An isoleucine on one strand of a Calx-beta domain-containing protein from a marine sediment metagenome offers an antibody two holds at once: a backbone to pair with and a hydrophobic side chain to cover. The binder here is an antibody Fv. All structures are predicted, and every statement about binding is computed from them rather than measured.

Target: MSQTSTEGREVRDVASVPMGLKVAKYTINGGKTRNGDNLFLSDTTVILDGPPLIAGDLILNVVTDCEEVFGDADSGDNTTLNIRFNDGSTQTDIVAATSIGGAPYSTVSRVLSIQDFATAGDWLKLTLPTRVEVVVGNDQNIDDGLMHVYVFYVSPKG

Starting design: VH: QVQLQQSGAELVRAGSSVKMSCKASGYTFTNKLINWVKQRPGQGLEWIGYIFPRSGRTSYNEKFKGKTTLTVDRSSSTAYMQLRSLTSEDAAVYFCARDLDMYTGNAYIVLGSWGQGTTLTVSS VL: DIQMTQTTSSLSASLGDRVTISCRASQDIDYLLNWYQQKPDGTVKLLIYYINFLDSGVPSRFSGSGSGTDYSLTISNLEHEDIATYFCQQSYDLPLTFGGGTKLEIK

Here is the predicted structure of the unmutated complex.
């Protein structure tokens, strides 16, 4: 029976050694402060601290992991969060501007955020150093919530 | 259009105090830091500190603690810097500047919009 | 405090030249470096932040590069309006610190 062909195929068909697969973690802590003041203010952009993403990186997948539901300063859930890549020229959404009253912010959950690169026809290959950022929309500040954004990527072949 | 309009040049006696202003427009004043920067002739730029207009909280370069006081008047969208016990070393141009974006790491501040500067001359 | 060094205090160049201005940090600053332009009249504006992000309205002939402790600003196709002093600034840790500046003049 046909198990022995596996060895021959591995010798002939083995691709390159797996290399450069990486995970970058960014954290959105809605309760985080700088010098006692909230960071996630309405109508602001907040750059997330984390590993730099460099030119040539190929973004494979992004996962959002909401560990604590988000809230704003008042009882409305109208505040929006837009999670995106920004290279200074182009912004590419991870999560389009979406009310914190809805997914992926409103329940403790792990959501596979497959960026719709099909609209552009390509996986996201970075051409410049790229940051991960959050745009806070509407008239309320964010004051709680916790989400991790995991970016799965391959580094330049080298 | 973001604008930071600073008060006019000052000539002040050594040993006294001065208070200069920075009036902001074109954005929500309470949502961005106001930073202050010193430039002496032939010297580089020195960061003095910032104030967050929403809370009034400040962060100072240790070099300027005791020398400077940063305040705001939210109703007029104006930030103030007071310098005390003036000496010849305080003679400089002083800029206010608004930060560009927030950053969840420590310290990251980009001085996105600058005022025109206020020249301080100190007489003996 | 993180020291920022611009070893070249002044440069002269011709119109149309490519000019590179260097900036060195006393420690790794993880790309958290900004560039400012001060015109002869004393006005200051942001050019580049986070090493290579151009501020709004800044011509594409300006570019930034570098990593770790070593960073540079490049001006291609030099124009008369580029006469100014250029400062780097680190945002890695407080207090914020600036390089000593590089004055650019046109021959």
């Amino acid at each position: 029976m046909s198990q022995t062909s596996t060895e021959g195929r591995e010798v002939r068909d083995v691709a390159s050694v797996p290399m450069g697969l990486k995970v970058a973690k960014y954290t959105i802590n809605g309760g985080k402060t700088r010098n006692g003041d909230n960071l996630f203010l309405s109508d602001t952009t907040v750059i997330l601290d984390g590993p730099p993403l460099i030119a040539g990186d190929l973004i494979l997948n992004v996962v959002t992991d909401c560990e604590e539901v988000f809230g704003d300063a008042d009882s409305g859930d109208n505040t929006t969060l837009n999670i995106r890549f920004n290279d200074g020229s182009t912004q590419t959404d991870i999560v389009a501007a979406t009310s914190i009253g809805g997914a992926p912010y409103s329940t403790v959950s792990r959501v596979l955020s497959i960026q719709d690169f099909a609209t552009a026809g390509d996986w996201l290959k970075l051409t410049l150093p790229t940051r991960v950022e959050v745009v806070v929309g509407n008239d309320q500040n964010i004051d709680d919530g916790l989400m991790h954004v995991y970016v799965f990527y391959v580094s330049p072949k080298g | 259009q973001v604008q930071l309009q600073q008060s006019g040049a000052e000539l002040v006696r050594a040993g006294s105090s001065v208070k200069m202003s920075c009036k902001a427009s074109g954005y929500t004043f309470t949502n961005k830091l106001i930073n202050w920067v010193k430039q002496r002739p032939g010297q580089g730029l020195e960061w003095i500190g910032y104030i967050f207009p929403r809370s009034g909280r400040t962060s100072y370069n240790e070099k300027f603690k005791g020398k400077t006081t940063l305040t705001v008047d939210r109703s007029s969208s104006t930030a103030y810097m007071q310098l005390r016990s003036l000496t010849s070393e305080d003679a400089a141009v002083y800029f206010c500047a608004r930060d560009l974006d927030m950053y969840t790491g420590n310290a990251y501040i980009v001085l996105g919009s600058w005022g025109q500067g206020t020249t301080l001359t100190v007489s003996s | 405090d993180i020291q920022m060094t611009q070893t070249t205090s002044s440069l002269s160049a011709s119109l149309g030249d490519r000019v590179t201005i260097s900036c060195r940090a006393s420690q790794d600053i993880d790309y958290l470096l900004n560039w400012y332009q001060q015109k002869p009249d004393g006005t200051v504006k942001l050019l580049i932040y986070y090493i290579n992000f151009l501020d709004s309205g800044v011509p594409s002939r300006f570019s930034g590069s570098g990593s770790g402790t070593d960073y540079s600003l490049t001006i291609s196709n030099l124009e008369h309006e580029d006469i100014a002093t250029y400062f780097c600034q680190q945002s890695y840790d407080l207090p914020l610190t600036f390089g000593g500046g590089t004055k650019l003049e046109i021959k």

Binder residues are marked HC (heavy chain) or LC (light chain) and numbered sequentially along each chain; unmarked residues belong to the target. At the start, CDR-H3 pairs with the backbone of that isoleucine, Ile47, and reaches Asp49. CDR-H2 meets the loop around Asp37, while the light chain faces Pro52, Pro129 and Arg131.

HC Thr58 to His with HC Thr104 to Tyr, against the starting design, is predicted to bind more weakly. HC Thr58 in CDR-H2 has a backbone hydrogen bond to Asn35. HC Thr104 in CDR-H3 nestles against Lys32, Leu39 and Phe40 and bonds to the backbones of Ile47 and Asp49. The mutant cannot be placed reliably, so its contacts are unknown. A tyrosine may be too large for the HC Thr104 niche, although neither edit is tested alone. Both are dropped.

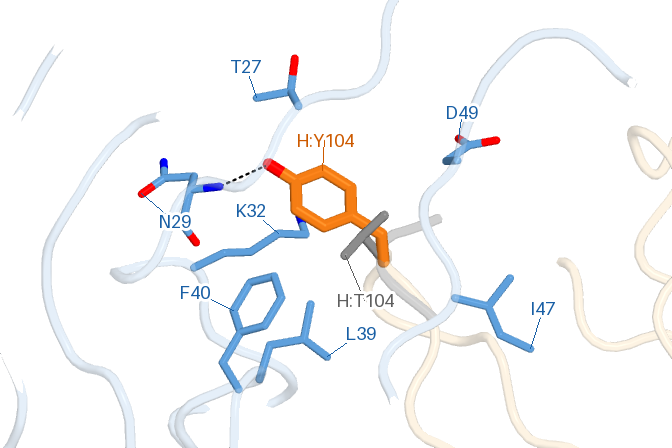
HC Thr104 to Tyr near target Lys32, Leu39, Phe40, Ile47 and Asp49, with the old side chain gray, the new one orange and target residues blue. Each close-up shows one of several predicted models, with close polar atoms joined by dashes; the description keeps to bonds found in a majority of the models.

If HC Arg54 to Tyr and HC Met102 to Leu go ahead, the starting design is expected to be outperformed. In CDR-H3, HC Leu102 keeps the methionine's contacts with Leu39 and Val46 and its backbone bonds to Thr45 and Ile47, giving up Arg34. In CDR-H2, HC Arg54 grazes Leu41 and Asn141, and the tyrosine only Asn141. HC Asn31 gains contact with Thr44. The less flexible leucine may fill the hydrophobic patch at lower cost, but the credit cannot be divided. This mutant becomes the current lead.

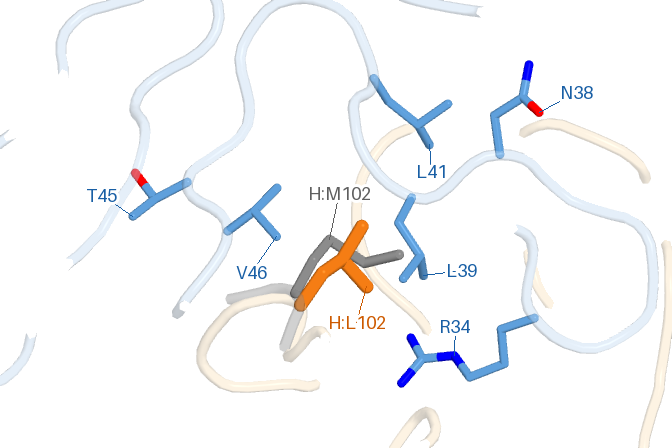
HC Met102 to Leu beside target Arg34, Leu39, Thr45 and Val46.

Introduce HC Gly105 to Asp with HC Ala107 to Arg, and the result is a steep decline in predicted binding. In the current lead, these small CDR-H3 residues only brush Asp49 and Arg34, respectively. No dependable binding geometry emerges for the mutant. A carboxylate near Asp49 is a plausible liability, as is the loss of glycine's backbone freedom. Neither edit is kept.

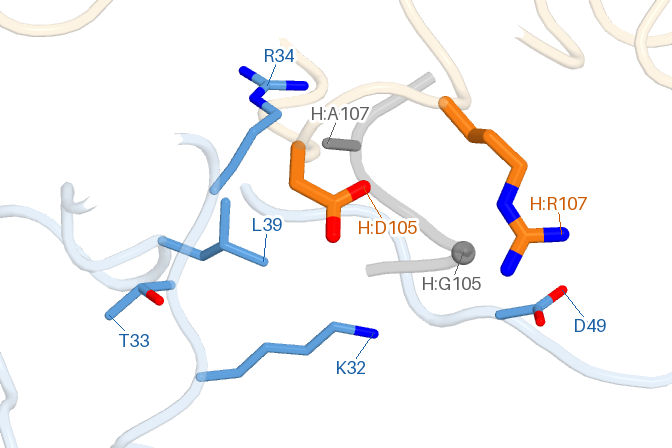
HC Gly105 to Asp and HC Ala107 to Arg, superimposed on the earlier design's pose near target Lys32, Arg34 and Asp49.

HC Tyr103 to Asp, compared with the current lead, gives far weaker modelled binding. The CDR-H3 tyrosine lies against Ile47 and hydrogen-bonds to Asp49, whereas the mutant's placement is too uncertain to assign contacts. In this loop as it stands, the edit probably trades useful packing for repulsion from Asp49. The current lead is unchanged.

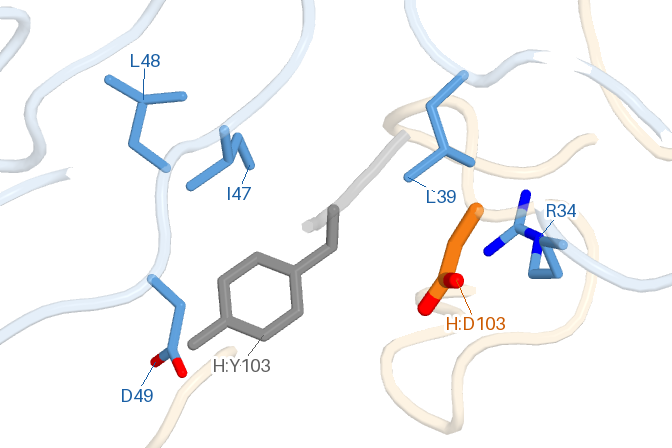
HC Tyr103 to Asp, overlaid on the earlier design's pose with target Ile47, Leu48 and Asp49.

With LC Asp30 to Glu in place, the current lead is predicted to be surpassed. The CDR-L1 aspartate has no lasting contact with the target, but the glutamate rests on Pro52, and neighbouring LC Tyr31 gains Pro129. Since the charge is unchanged, the benefit likely comes from the reach of one extra methylene. The edit is carried forward.

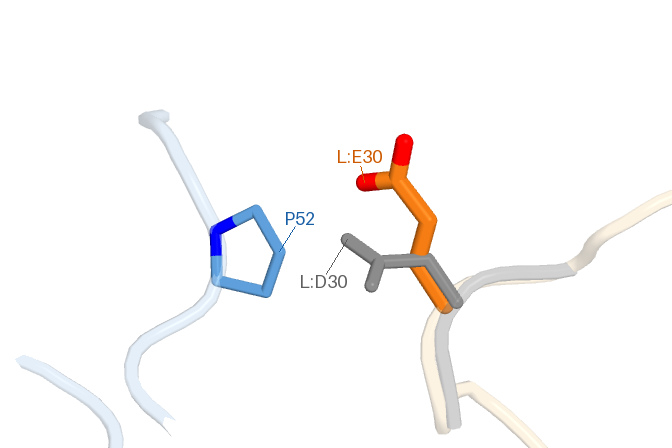
LC Asp30 to Glu beside target Pro52, with the old binder superimposed on the new pose.

Combining HC Asn31 to Asp, HC Arg57 to Lys and LC Tyr50 to Phe brings a large drop in computed binding. HC Asn31 in CDR-H1 touches Leu41 and Thr44 and bonds to the Ser42 backbone. HC Arg57 in CDR-H2 forms a salt bridge with Asp37 and bonds to the Asn35 backbone, while LC Tyr50 in CDR-L2 covers Pro129 and Thr130. The mutant has no trustworthy pose. Each edit looks conservative, yet each removes hydrogen-bond donors, which may matter; no single one can be blamed. All are discarded.

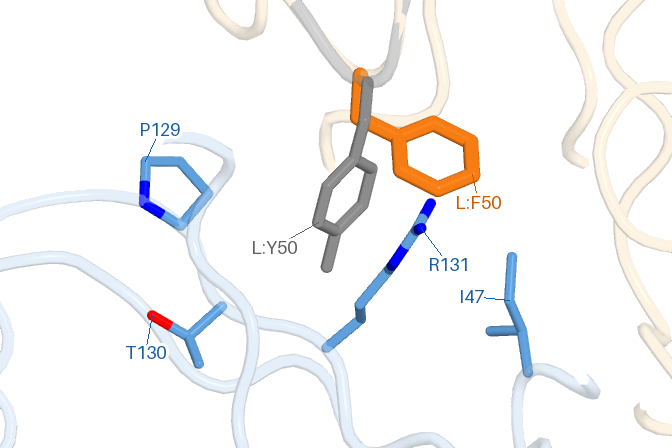
LC Tyr50 to Phe, overlaid on the earlier design's pose near target Pro129, Thr130 and Arg131.

HC Gly105 to Asp alone, versus the current lead, is far weaker in prediction. Where glycine skims Asp49, the aspartate touches Lys32 but puts its negative charge close to that of Asp49. HC Asn31, HC Phe52 and HC Tyr54 also lose contact with Thr44, Leu39 and Leu41, respectively, suggesting that local repulsion unsettles the neighbouring loops. Glycine stays.

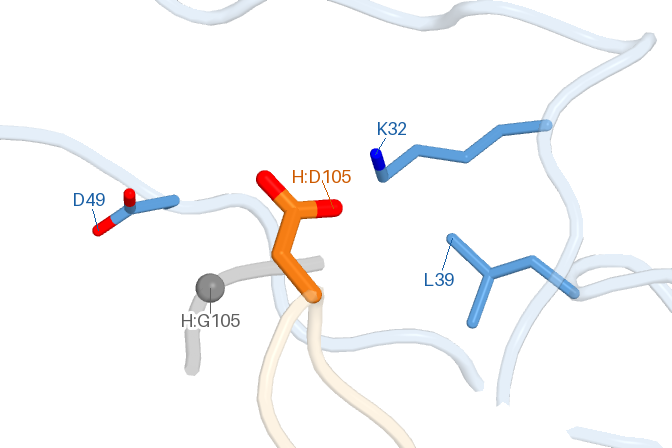
HC Gly105 to Asp among target Lys32, Leu39 and Asp49.

If HC Tyr103 to Asp is paired with LC Asn52 to His, the current lead is expected to remain much the better binder. The CDR-L2 histidine settles on Pro129, which the asparagine hardly reaches. However, HC Asp103 holds none of the tyrosine's contacts with Ile47, Leu48 and Asp49. Although HC Tyr108 gains Asp49, HC Asp101 loses Ile47, HC Phe52 loses Leu39, and HC Leu102 loses its backbone bond to Thr45. The damage seems to stem from CDR-H3, as with that edit alone, and the pair is set aside.

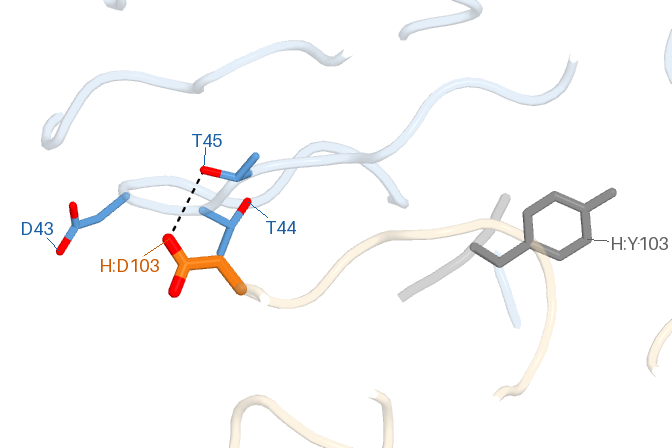
HC Tyr103 to Asp with target Asp43, Thr44 and Thr45, the old binder superimposed on the new pose.

Introduce HC Gly105 to Asp alongside LC Asn52 to His, and modelled binding falls sharply. The histidine turns glancing contacts into packing against Leu128 and Pro129, and bonds to the Pro129 backbone; LC Tyr31 also gains Pro52. Yet HC Asp105 presses on the like-charged Asp49, and HC Tyr103 lets go of Leu48 and Asp49. The light-chain gains apparently cannot offset this disruption, and the current lead stands.

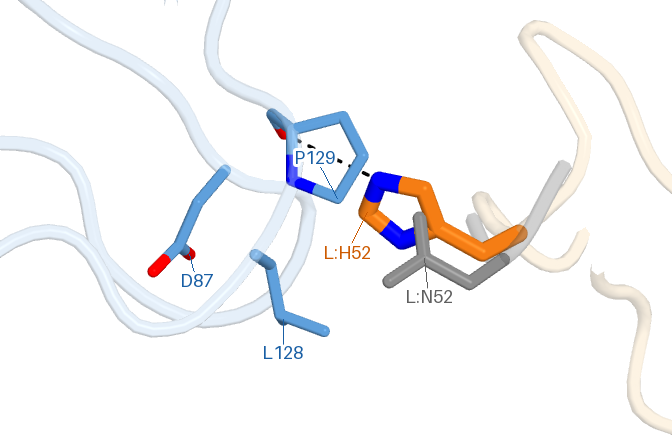
LC Asn52 to His beside target Asp87, Leu128 and Pro129.

HC Asp101 to Glu, HC Tyr103 to Asp and HC Ala107 to Arg together, set against the current lead, give stronger predicted binding. HC Arg107 forms a salt bridge with Asp49, where alanine has no stable contact. HC Asp103 retains only Ile47 of the tyrosine's partners. HC Glu101 keeps Thr45 but gives up Ile47 and the salt bridge to Arg131, which HC Tyr108 now touches. HC Leu102 loses its Thr45 bond, and HC Thr104 its packing with Leu39 and Leu48.

The arginine plausibly takes over Asp49 and balances the charge of HC Asp103, making a previously harmful edit acceptable. Its own earlier failure may reflect the accompanying HC Asp105. No edit is isolated here, and all three enter the current lead.

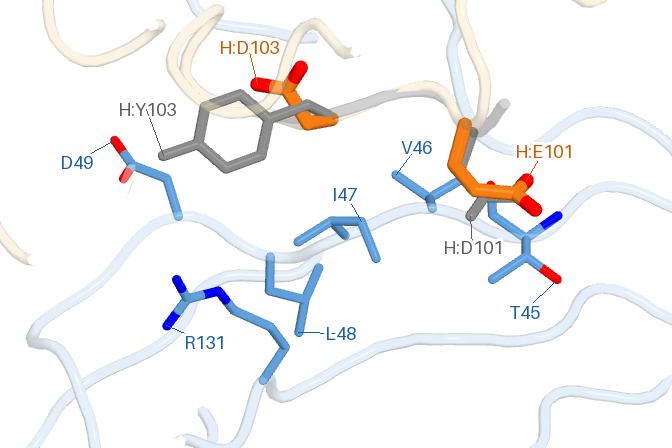
HC Tyr103 to Asp and HC Asp101 to Glu along target Thr45 through Asp49, with Arg131.

Should HC Tyr54 to Arg and LC Tyr31 to Gly go ahead, the current lead is predicted to stay the better binder by a wide margin. The restored HC Arg54 lies on Leu41, as the tyrosine does, but LC Gly31 abandons the CDR-L1 contacts with Pro52 and Ile54. HC Asn106 gains Arg34, and HC Tyr108 loses Arg131. Uncovering a hydrophobic patch is the likelier cause, though the heavy-chain edit may contribute. Both tyrosines remain.

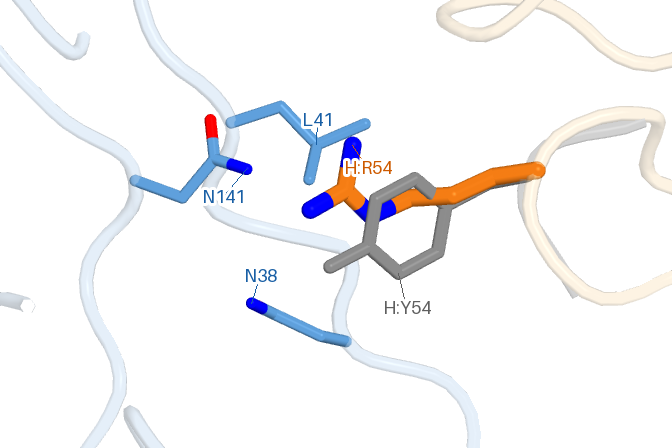
HC Tyr54 to Arg near target Asn38, Leu41 and Asn141.

Placing HC Gly105 to Asp in the loop that now carries HC Arg107 produces a large loss of computed binding. Here glycine makes a backbone hydrogen bond to Arg34; the aspartate loses it and sits against Asp49. HC Thr104 regains Leu48, while HC Tyr108 leaves Arg131. A nearby arginine evidently does not make an acid tolerable at this position, and the edit is rejected.

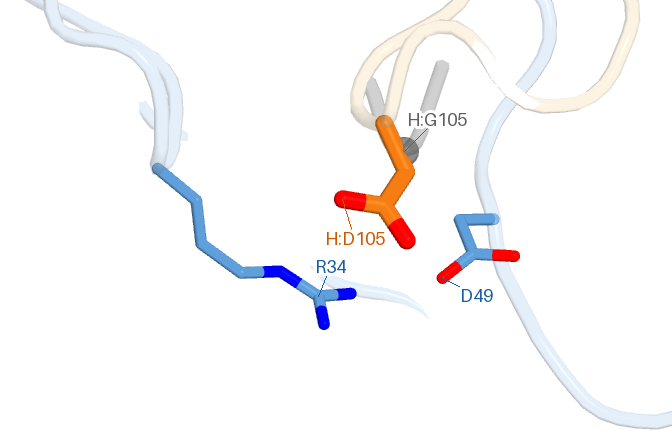
HC Gly105 to Asp with target Arg34 and Asp49.

HC Glu101 to Asp, HC Asp103 to Tyr and HC Tyr108 to Ile, relative to the current lead, yield a much weaker predicted binder. HC Asp101 keeps Thr45 without recovering its old salt bridge, and HC Tyr103 meets Leu39 instead of Ile47. HC Ile108 holds Ile47 but lacks the tyrosine's reach to Asp49 and Arg131. LC Phe53 gains Arg131, while packing is lost between HC Arg57 and Asp37 and between LC Glu30 and Pro52. Either the smaller HC Ile108 or a poor fit of the reversions with HC Arg107 could be responsible. None is retained.

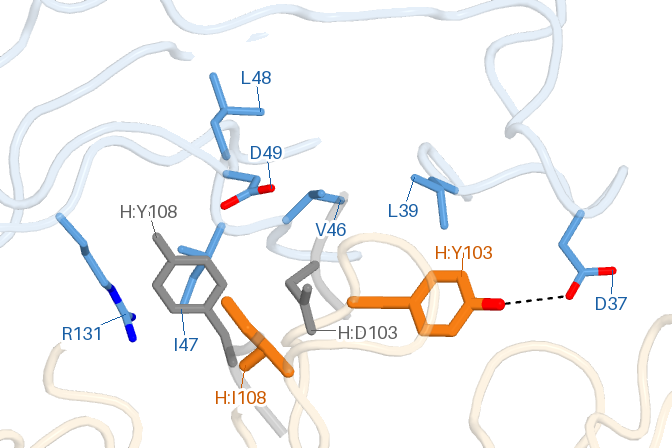
HC Asp103 to Tyr and HC Tyr108 to Ile near target Leu39, Ile47, Asp49 and Arg131.

If LC Tyr50 to Glu and LC Asn52 to His are made together, the current lead is expected to be outperformed. LC Glu50 replaces the tyrosine's packing against Arg131 with a salt bridge. LC His52 lies on Leu128 and Pro129, which asparagine only grazes, and bonds to the backbones of Asp87 and Pro129. LC Phe53 gains Arg131 as HC Tyr108 releases it. Both edits plausibly help, one by giving Arg131 an acidic partner again and the other by reaching two loops, but their shares are unresolved. Both are kept.

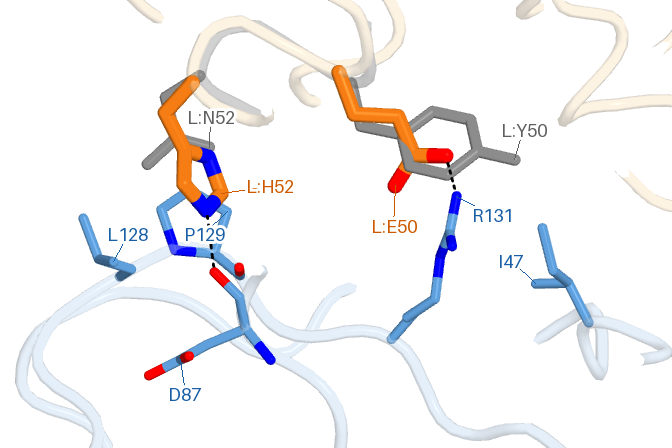
LC Asn52 to His and LC Tyr50 to Glu with target Asp87, Leu128, Pro129 and Arg131.

This mutant is the best design overall and is predicted to bind far better than the start. It carries HC Tyr54, HC Glu101, HC Leu102, HC Asp103, HC Arg107, LC Glu30, LC Glu50 and LC His52.

Final design: VH: QVQLQQSGAELVRAGSSVKMSCKASGYTFTNKLINWVKQRPGQGLEWIGYIFPYSGRTSYNEKFKGKTTLTVDRSSSTAYMQLRSLTSEDAAVYFCARDLELDTGNRYIVLGSWGQGTTLTVSS VL: DIQMTQTTSSLSASLGDRVTISCRASQDIEYLLNWYQQKPDGTVKLLIYEIHFLDSGVPSRFSGSGSGTDYSLTISNLEHEDIATYFCQQSYDLPLTFGGGTKLEIK

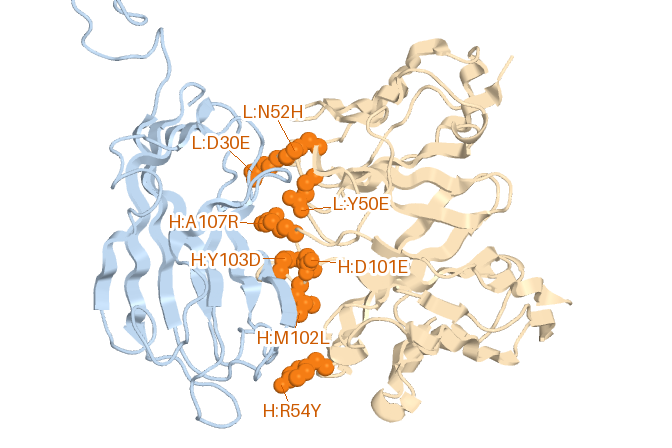
The whole final complex, with the target pale blue, the binder pale orange and side chains that differ from the start as orange spheres.

The predictions favor a binder that pairs with the Ile47 backbone through HC Leu102 and a compact HC Thr104, and covers its side chain with HC Tyr108. Around this centre they favor complementary charges: HC Arg57 for Asp37, HC Arg107 for Asp49 and LC Glu50 for Arg131. Rings suit the flanks, with HC Phe52 and HC Tyr54 on Leu41, LC Tyr31 on Ile54, LC His52 on Pro129 and LC Phe53 on Asn86 through Gly88. HC Asn31 supplies a hydrogen bond to Ser42, and LC Glu30 the length to reach Pro52.

They most consistently disfavor replacing HC Gly105 with aspartate beside Asp49, and they accept HC Asp103 only in the company of HC Glu101 and HC Arg107. On the less certain evidence of combined edits, they also argue against enlarging HC Thr104 or removing the rings of LC Tyr31 and HC Tyr108.